# Designing a nanobody against an anaerobic benzoate catabolism regulator

The target is an anaerobic benzoate catabolism transcriptional regulator from Roseobacteraceae, possibly a single domain of it.

Target sequence: MTSIKRLRKLKGWNQTTLAEASGLEQSTISKIERGWDGATIRSLSYIAEALEVPLYQLFVDDKELAELRLLEVFRTLPDERKQGWLDMARAVLDQHPPAEE

Starting nanobody, numbered sequentially along the chain: QVQLAESGGGLVQAGGSLRLSCAASGRTSILSTMGWFRQAPGKERDFVAGIRIYDGNTYYADSVKGRFTITRDNYKNTLYLQMDSLKPEDTAVYYCKGTWFDYVTDRYVSVWGQGTLVTVSS

Structure prediction before any mutation:
């Protein structure tokens, strides 16, 4: 999971530091960061607690989280504000047109 | 909701011992983990030792294994850190931390004490 590596680095922690703070082995942290699918919910919860993040944030990257937040805000807007956001998005697309091929 | 107060810090010679206490008050039944961290001047706050409340499992930073022992008294809601074979590099402000999961906000929440200074002279 690249999300754990990113969150760990934001705290200035190496893998050993995260392992110590979560009560896990450094080899376990390394395996989980590389995508090992045998991690238990308990182990992931210890990591989330040590990093002080919600458990779900270990499973989404920053791009996915930002996209979900934008969609949530958009869905809650009144219709006229939705149109304003769409107009702004169109203007951005006009400045950065998609690849013609 | 939860308040933590550390005590027991002081000046001690290398090779000596100290015992730190952390008194927890308020809604202490919500705590999932308690632990000790330390911060030397100009350095970041480093993990020292932790205990999981529900099963009593303890874990330690490699730098203190075999020298420090974390314990908790459930009746007094007090966390202890027994520090033996102290070294000058153990000099720091020691902080107690309590952590729980807040079901209303769906997040882990932490609280810290104010810290207690431990100075180990050579």

Every structure here is a model, and every reported effect on binding comes from a computed interface score rather than an experiment.

## 1. R107N

In the nanobody's CDR3 loop, R107 rests against the target's P54. Replacing it with asparagine is predicted to be beneficial, and R107N becomes the running best.

N107 keeps the P54 contact, adds one with the target's V53, and hydrogen bonds to the backbone of the target's E52. A short amide probably suits this loop because it can place a polar group right beside the main chain, where the much longer arginine makes no such bond.

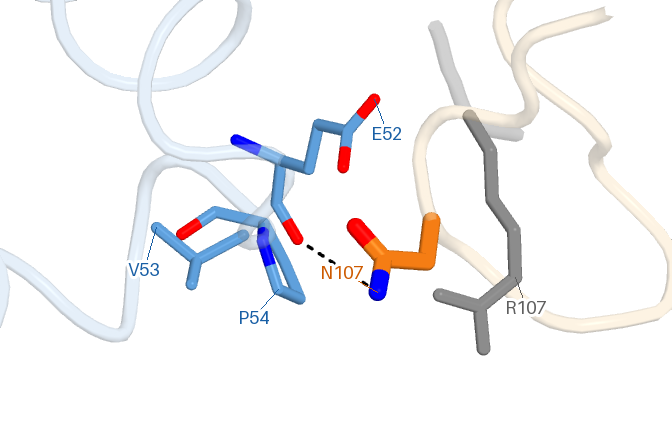
R107N beside the target's E52, V53 and P54, with the old side chain in gray, the new one in orange and target residues in blue. Here and below, any dashes link polar atoms that lie close in one sampled model; a bond that most other predictions lack is treated as absent in the text.

## 2. D106F/Y108N

These mutations flank N107. D106 forms a salt bridge with the target's R75, while Y108 lies across the target's A48, E49 and E52.

The pair is far inferior to the running best by the score, and is dropped. The nanobody can no longer be placed reliably on the target. Losing the salt bridge, the broad tyrosine surface or both could be responsible.

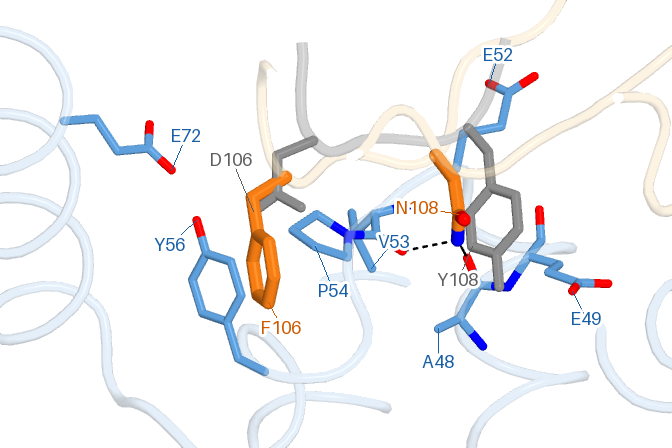
D106F/Y108N with the target's A48, E49, E52, V53, P54, Y56 and E72.

## 3. N107Y

The nanobody's N107, which bonds to the E52 backbone and touches V53 and P54 on the target, becomes tyrosine. The mutation is predicted to be deleterious, so asparagine stays.

Y107 still meets P54, and it reaches further to hydrogen bond with the target's Q57 and E72. However, the backbone bond and the V53 contact are gone. With arginine and tyrosine both trailing asparagine, a close fit to this loop seems to matter more than reach.

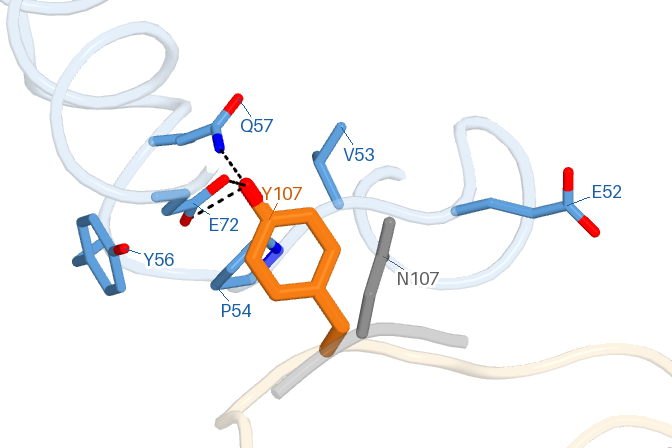
N107Y with the target's E52, V53, P54, Y56, Q57 and E72.

## 4. S32A/S110Q

Two nanobody serines change together. S32 in CDR1 hydrogen bonds to the target's E49, and S110 in CDR3 does the same to the target's E52.

The prediction is strongly deleterious, with no dependable binding mode, and both serines are retained. Alanine has no hydroxyl to offer a carboxylate, and glutamine may be too long to reproduce serine's bond. Either could account for the result.

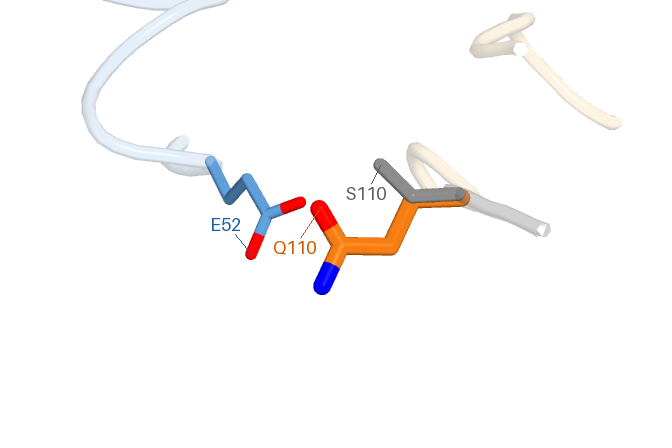
S110Q near the target's E52, with the variant overlaid on the earlier design's pose.

## 5. Y108F

Phenylalanine removes only the hydroxyl from Y108, the CDR3 residue covering the target's A48, E49 and E52. By the score, this design is inferior to the running best and is set aside.

The ring stays against A48 and E49 but loses E52, and the neighboring N107 loses its bond to the E52 backbone. The hydroxyl may help seat this stretch of CDR3, even without an evident hydrogen bond of its own to the target.

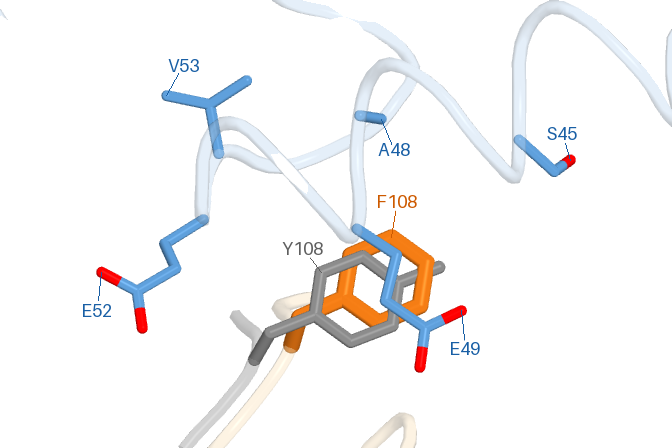
Y108F with the target's S45, A48, E49, E52 and V53.

## 6. R52S

In CDR2, the nanobody's R52 hydrogen bonds to the backbone of the target's S22 and leans against the target's Y46. Shortening it to serine is predicted to be highly deleterious, and R52 remains.

The model finds no convincing arrangement for the complex. Serine is probably too short to span the two contacts, and it gives up a positive charge facing an acidic surface.

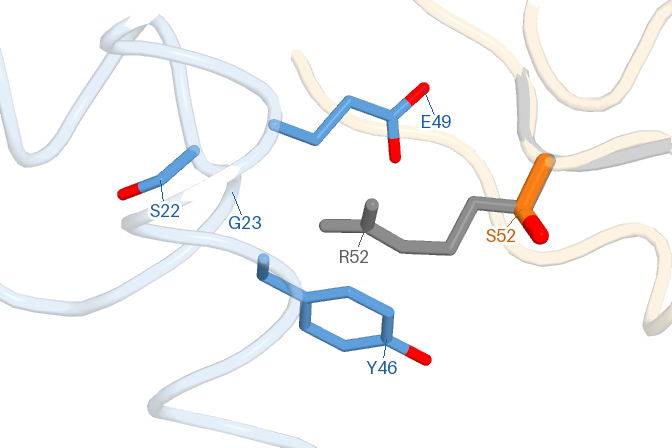
R52S, overlaid on the earlier design's pose, with the target's S22, G23, Y46 and E49.

## 7. T99K

T99 in CDR3 sits against the target's E49, and this design puts a lysine there. It is far inferior by the score and goes no further.

No trustworthy pose emerges. Lysine beside glutamate looks attractive on charge alone, but E49 is already surrounded by the nanobody's S32, T33 and Y108. A long side chain may simply not fit where the compact threonine does.

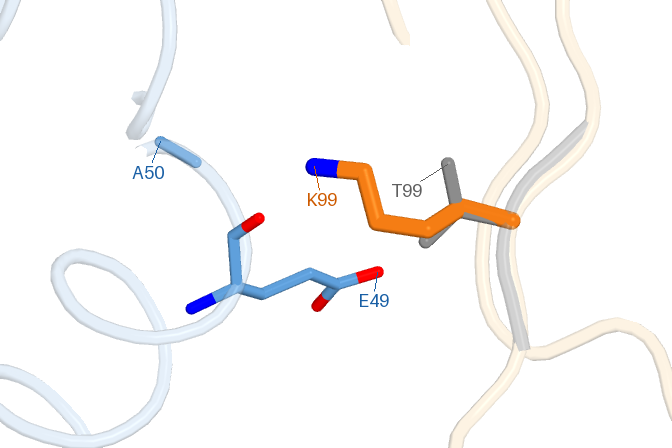
T99K near the target's E49 and A50, overlaid on the earlier design's pose.

## 8. Y59N

The CDR2 residue Y59 lies over the target's S22 and G23, at the end of a helix. Swapping it for asparagine has a large deleterious effect in the prediction, so the running best keeps its tyrosine.

The nanobody's placement becomes uncertain. Glycine leaves the backbone exposed, making a good resting place for a flat ring, and a small amide probably cannot cover the same area.

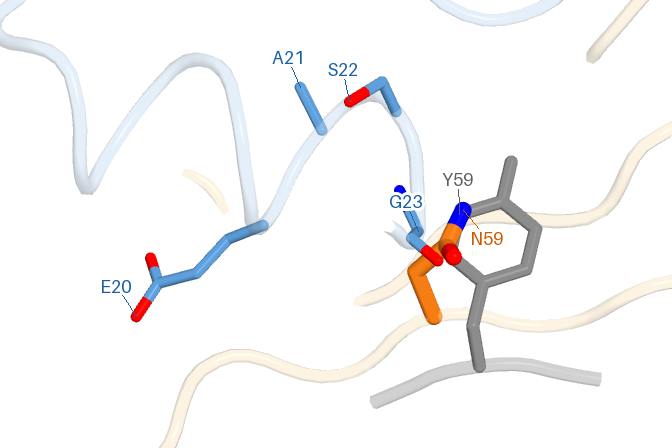
Y59N with the target's E20, A21, S22 and G23.

## 9. D106G

This mutation removes the side chain of the nanobody's D106, which pairs with the target's R75. The design is inferior by the score, and the running best still carries R107N alone.

G106 only grazes the target's P54. The salt bridge is gone, and N107 loses both its E52 backbone bond and its V53 contact. Glycine's flexibility may loosen the loop, spreading the cost to the next residue.

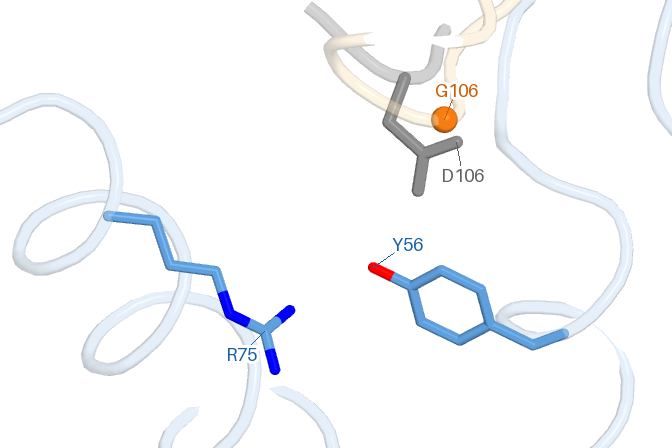
D106G with the target's Y56 and R75.

## 10. R52N/Y108R

Here the nanobody's R52, which contacts the target's S22 and Y46, becomes asparagine. Its Y108, which covers A48, E49 and E52, becomes arginine.

Together they are predicted to be severely deleterious, and neither is kept. No reliable complex forms in the model. An arginine near two glutamates is evidently not enough to offset the disruption, although this design cannot apportion the loss between the two mutations.

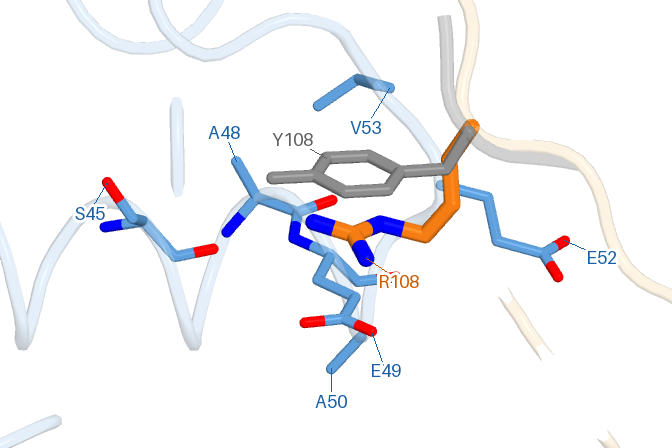
Y108R, overlaid on the earlier design's pose, with the target's S45, A48, E49, A50, E52 and V53.

## 11. R52Q

Glutamine, a fairly long hydrogen bond donor, takes the place of the nanobody's R52 next to the target's S22 and Y46. The score puts this design far below the running best, which is unchanged.

Again the binding mode is unresolved. Glutamine is longer than serine yet also falls well short, suggesting that the site needs arginine's full reach, its charge or its flat guanidinium group.

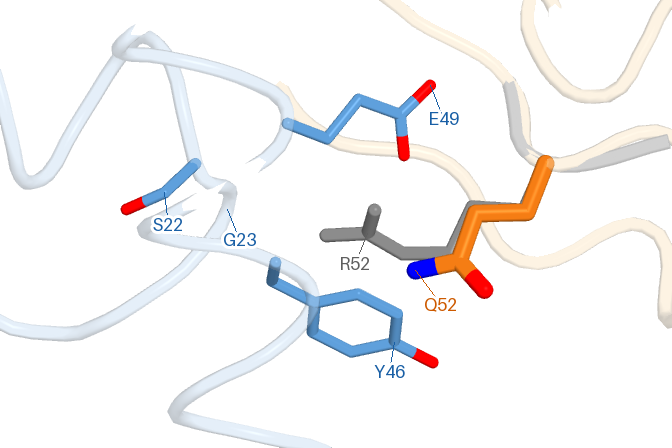
R52Q with the target's S22, G23, Y46 and E49, overlaid on the earlier design's pose.

## 12. K97L

At the base of CDR3, K97 forms a salt bridge with the target's E52. Leucine in this position is predicted to be very deleterious and is rejected.

The model cannot settle on a way to dock the variant. Leucine offers a hydrocarbon surface but no charge, which probably leaves the E52 carboxylate without an important partner.

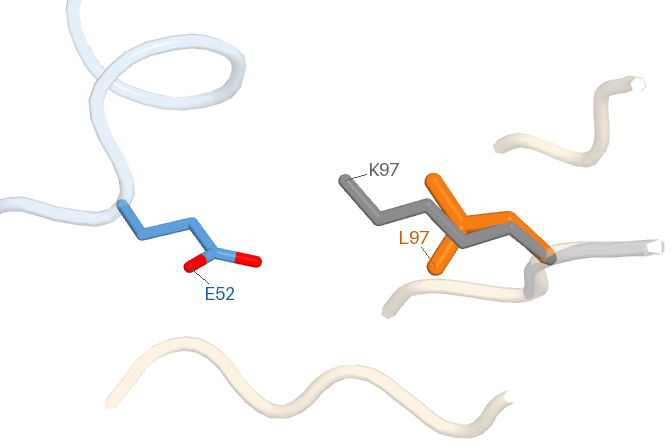
K97L near the target's E52, overlaid on the earlier design's pose.

## 13. S29D/D106Y

S29 in CDR1 has no consistent contact with the target, while D106 in CDR3 holds the salt bridge to the target's R75. The double mutant is superior by the score, and both mutations join R107N in the running best.

D29 also makes no lasting contact. Y106 gives up the salt bridge and settles against the target's P54 and Y56. Proline and tyrosine are good partners for an aromatic ring, so this packing plausibly replaces the ion pair in a way glycine could not. Neither mutation is tested alone, however, and the related D106F appears only alongside Y108N, so the credit belongs to the pair.

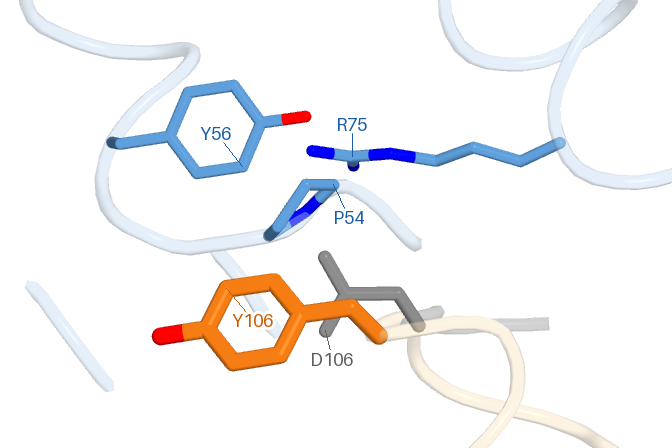
D106Y with the target's P54, Y56 and R75.

## 14. T105I

T105 in CDR3 makes no persistent contact with the target. Changing it to the similarly branched but nonpolar isoleucine is predicted to be beneficial, and T105I enters the running best.

I105 does not steadily touch the target either, but the nanobody's F101 now contacts the target's P54. The effect looks indirect, perhaps a shift in loop shape, and the contacts do not reveal how it arises.

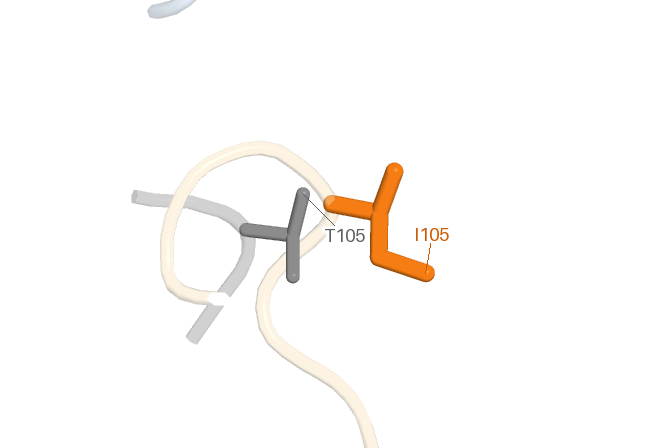
T105I, with no target residue close enough to be drawn.

## 15. R52N

Asparagine again replaces the nanobody's R52 at its contacts with the target's S22 and Y46, this time as the only change to the running best. The design is much inferior by the score and is discarded.

It has no well-defined pose, as with serine and glutamine, probably for the same lack of reach or charge. R52N alone could therefore explain the result of design 10, which leaves the effect of Y108R unknown.

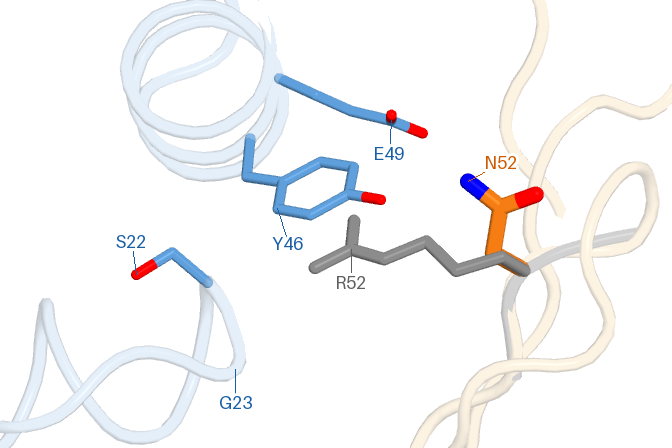
R52N, overlaid on the earlier design's pose, with the target's S22, G23, Y46 and E49.

## 16. D55Y/F101Y

D55 in CDR2 only brushes the target's Y46, and F101 in CDR3 rests on the target's P54. Turning both into tyrosine is predicted to be deleterious, so the running best stands.

Y55 lies against the target's R42 and hydrogen bonds to it, and the nanobody's R52 gains a salt bridge with E49. Meanwhile Y101 hardly reaches P54, Y106 loses P54 and Y56, and Y108 loses E52. The gains around CDR2 appear not to repay the weaker CDR3 packing, though which mutation drives the shift is unclear.

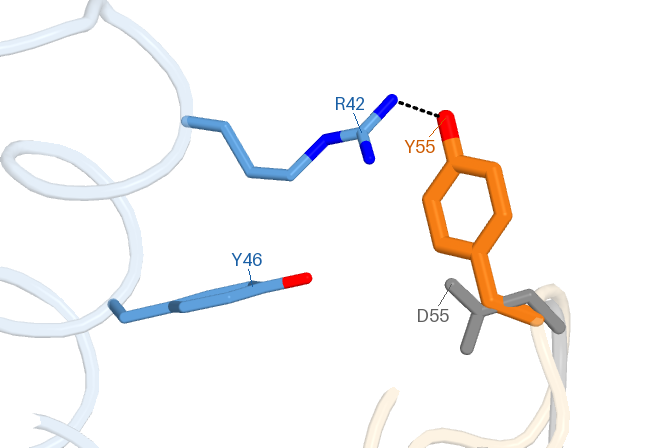
D55Y with the target's R42 and Y46.

## 17. R52V/Y106I

Valine replaces the nanobody's R52, which engages the target's S22 and Y46. Isoleucine replaces its Y106, which sits against P54 and Y56.

By the score, the combination is far inferior and is not adopted. The model gives no credible placement. Given the other substitutions at 52, losing arginine may be explanation enough, so little can be concluded about isoleucine at 106.

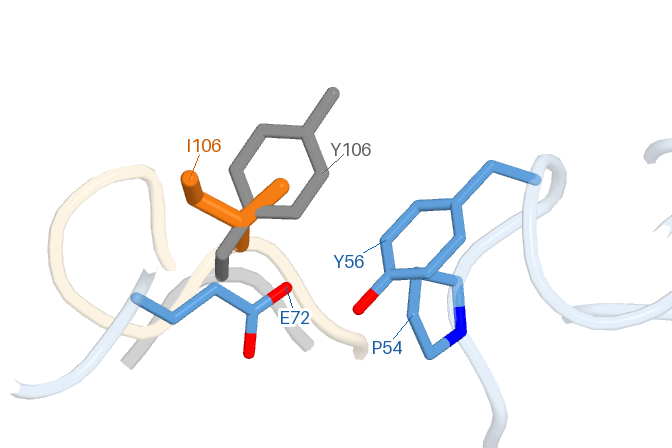
Y106I with the target's P54, Y56 and E72, overlaid on the earlier design's pose.

## The best design

Design 14, carrying S29D/T105I/D106Y/R107N, is the best overall. It is far superior to the starting nanobody by the score, and its modelled interface is moderately confident.

Final sequence: QVQLAESGGGLVQAGGSLRLSCAASGRTDILSTMGWFRQAPGKERDFVAGIRIYDGNTYYADSVKGRFTITRDNYKNTLYLQMDSLKPEDTAVYYCKGTWFDYVIYNYVSVWGQGTLVTVSS

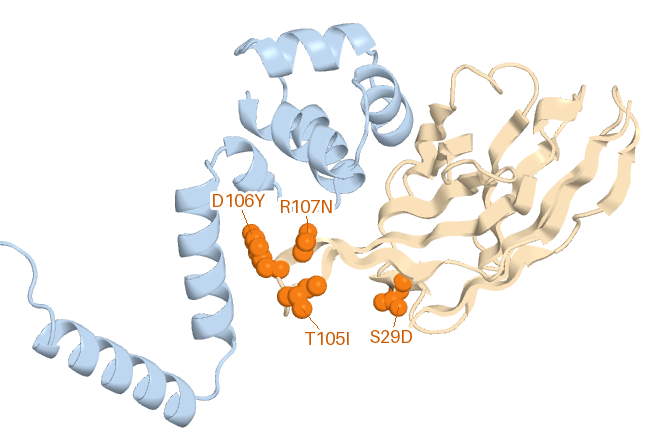
The whole final complex, with the target in pale blue, the nanobody in pale orange and side chains that differ from the start as orange spheres.

## What this target wants

The predictions favor compact polar groups and a well-placed positive charge around the target's E49 and E52. The nanobody's S32 and T33 hydrogen bond to E49 with T99 alongside, while K97 and S110 engage E52. Both stripping the charge from 97 and putting a long lysine at 99 are predicted to be very costly.

Around the target's S22, G23 and Y46, the predictions favor arginine at nanobody position 52 and a broad ring at 59. Every design lacking either scores far lower. Nearby, the framework residues F47 and D62 meet the target's E20, but neither is varied, including D62 with its like charge.

The predicted gains center on CDR3, facing the target's stretch from E52 to Y56. The favored arrangement has asparagine at 107 to bond with the backbone, tyrosine rather than phenylalanine at 108, and isoleucine at 105 as apparent indirect support. The rings of F101 and Y106 sit against P54, with Y106 supported only in combination with S29D. The models argue against long or bulky residues at 107, glycine at 106, and new contacts elsewhere that come at the expense of this close CDR3 fit.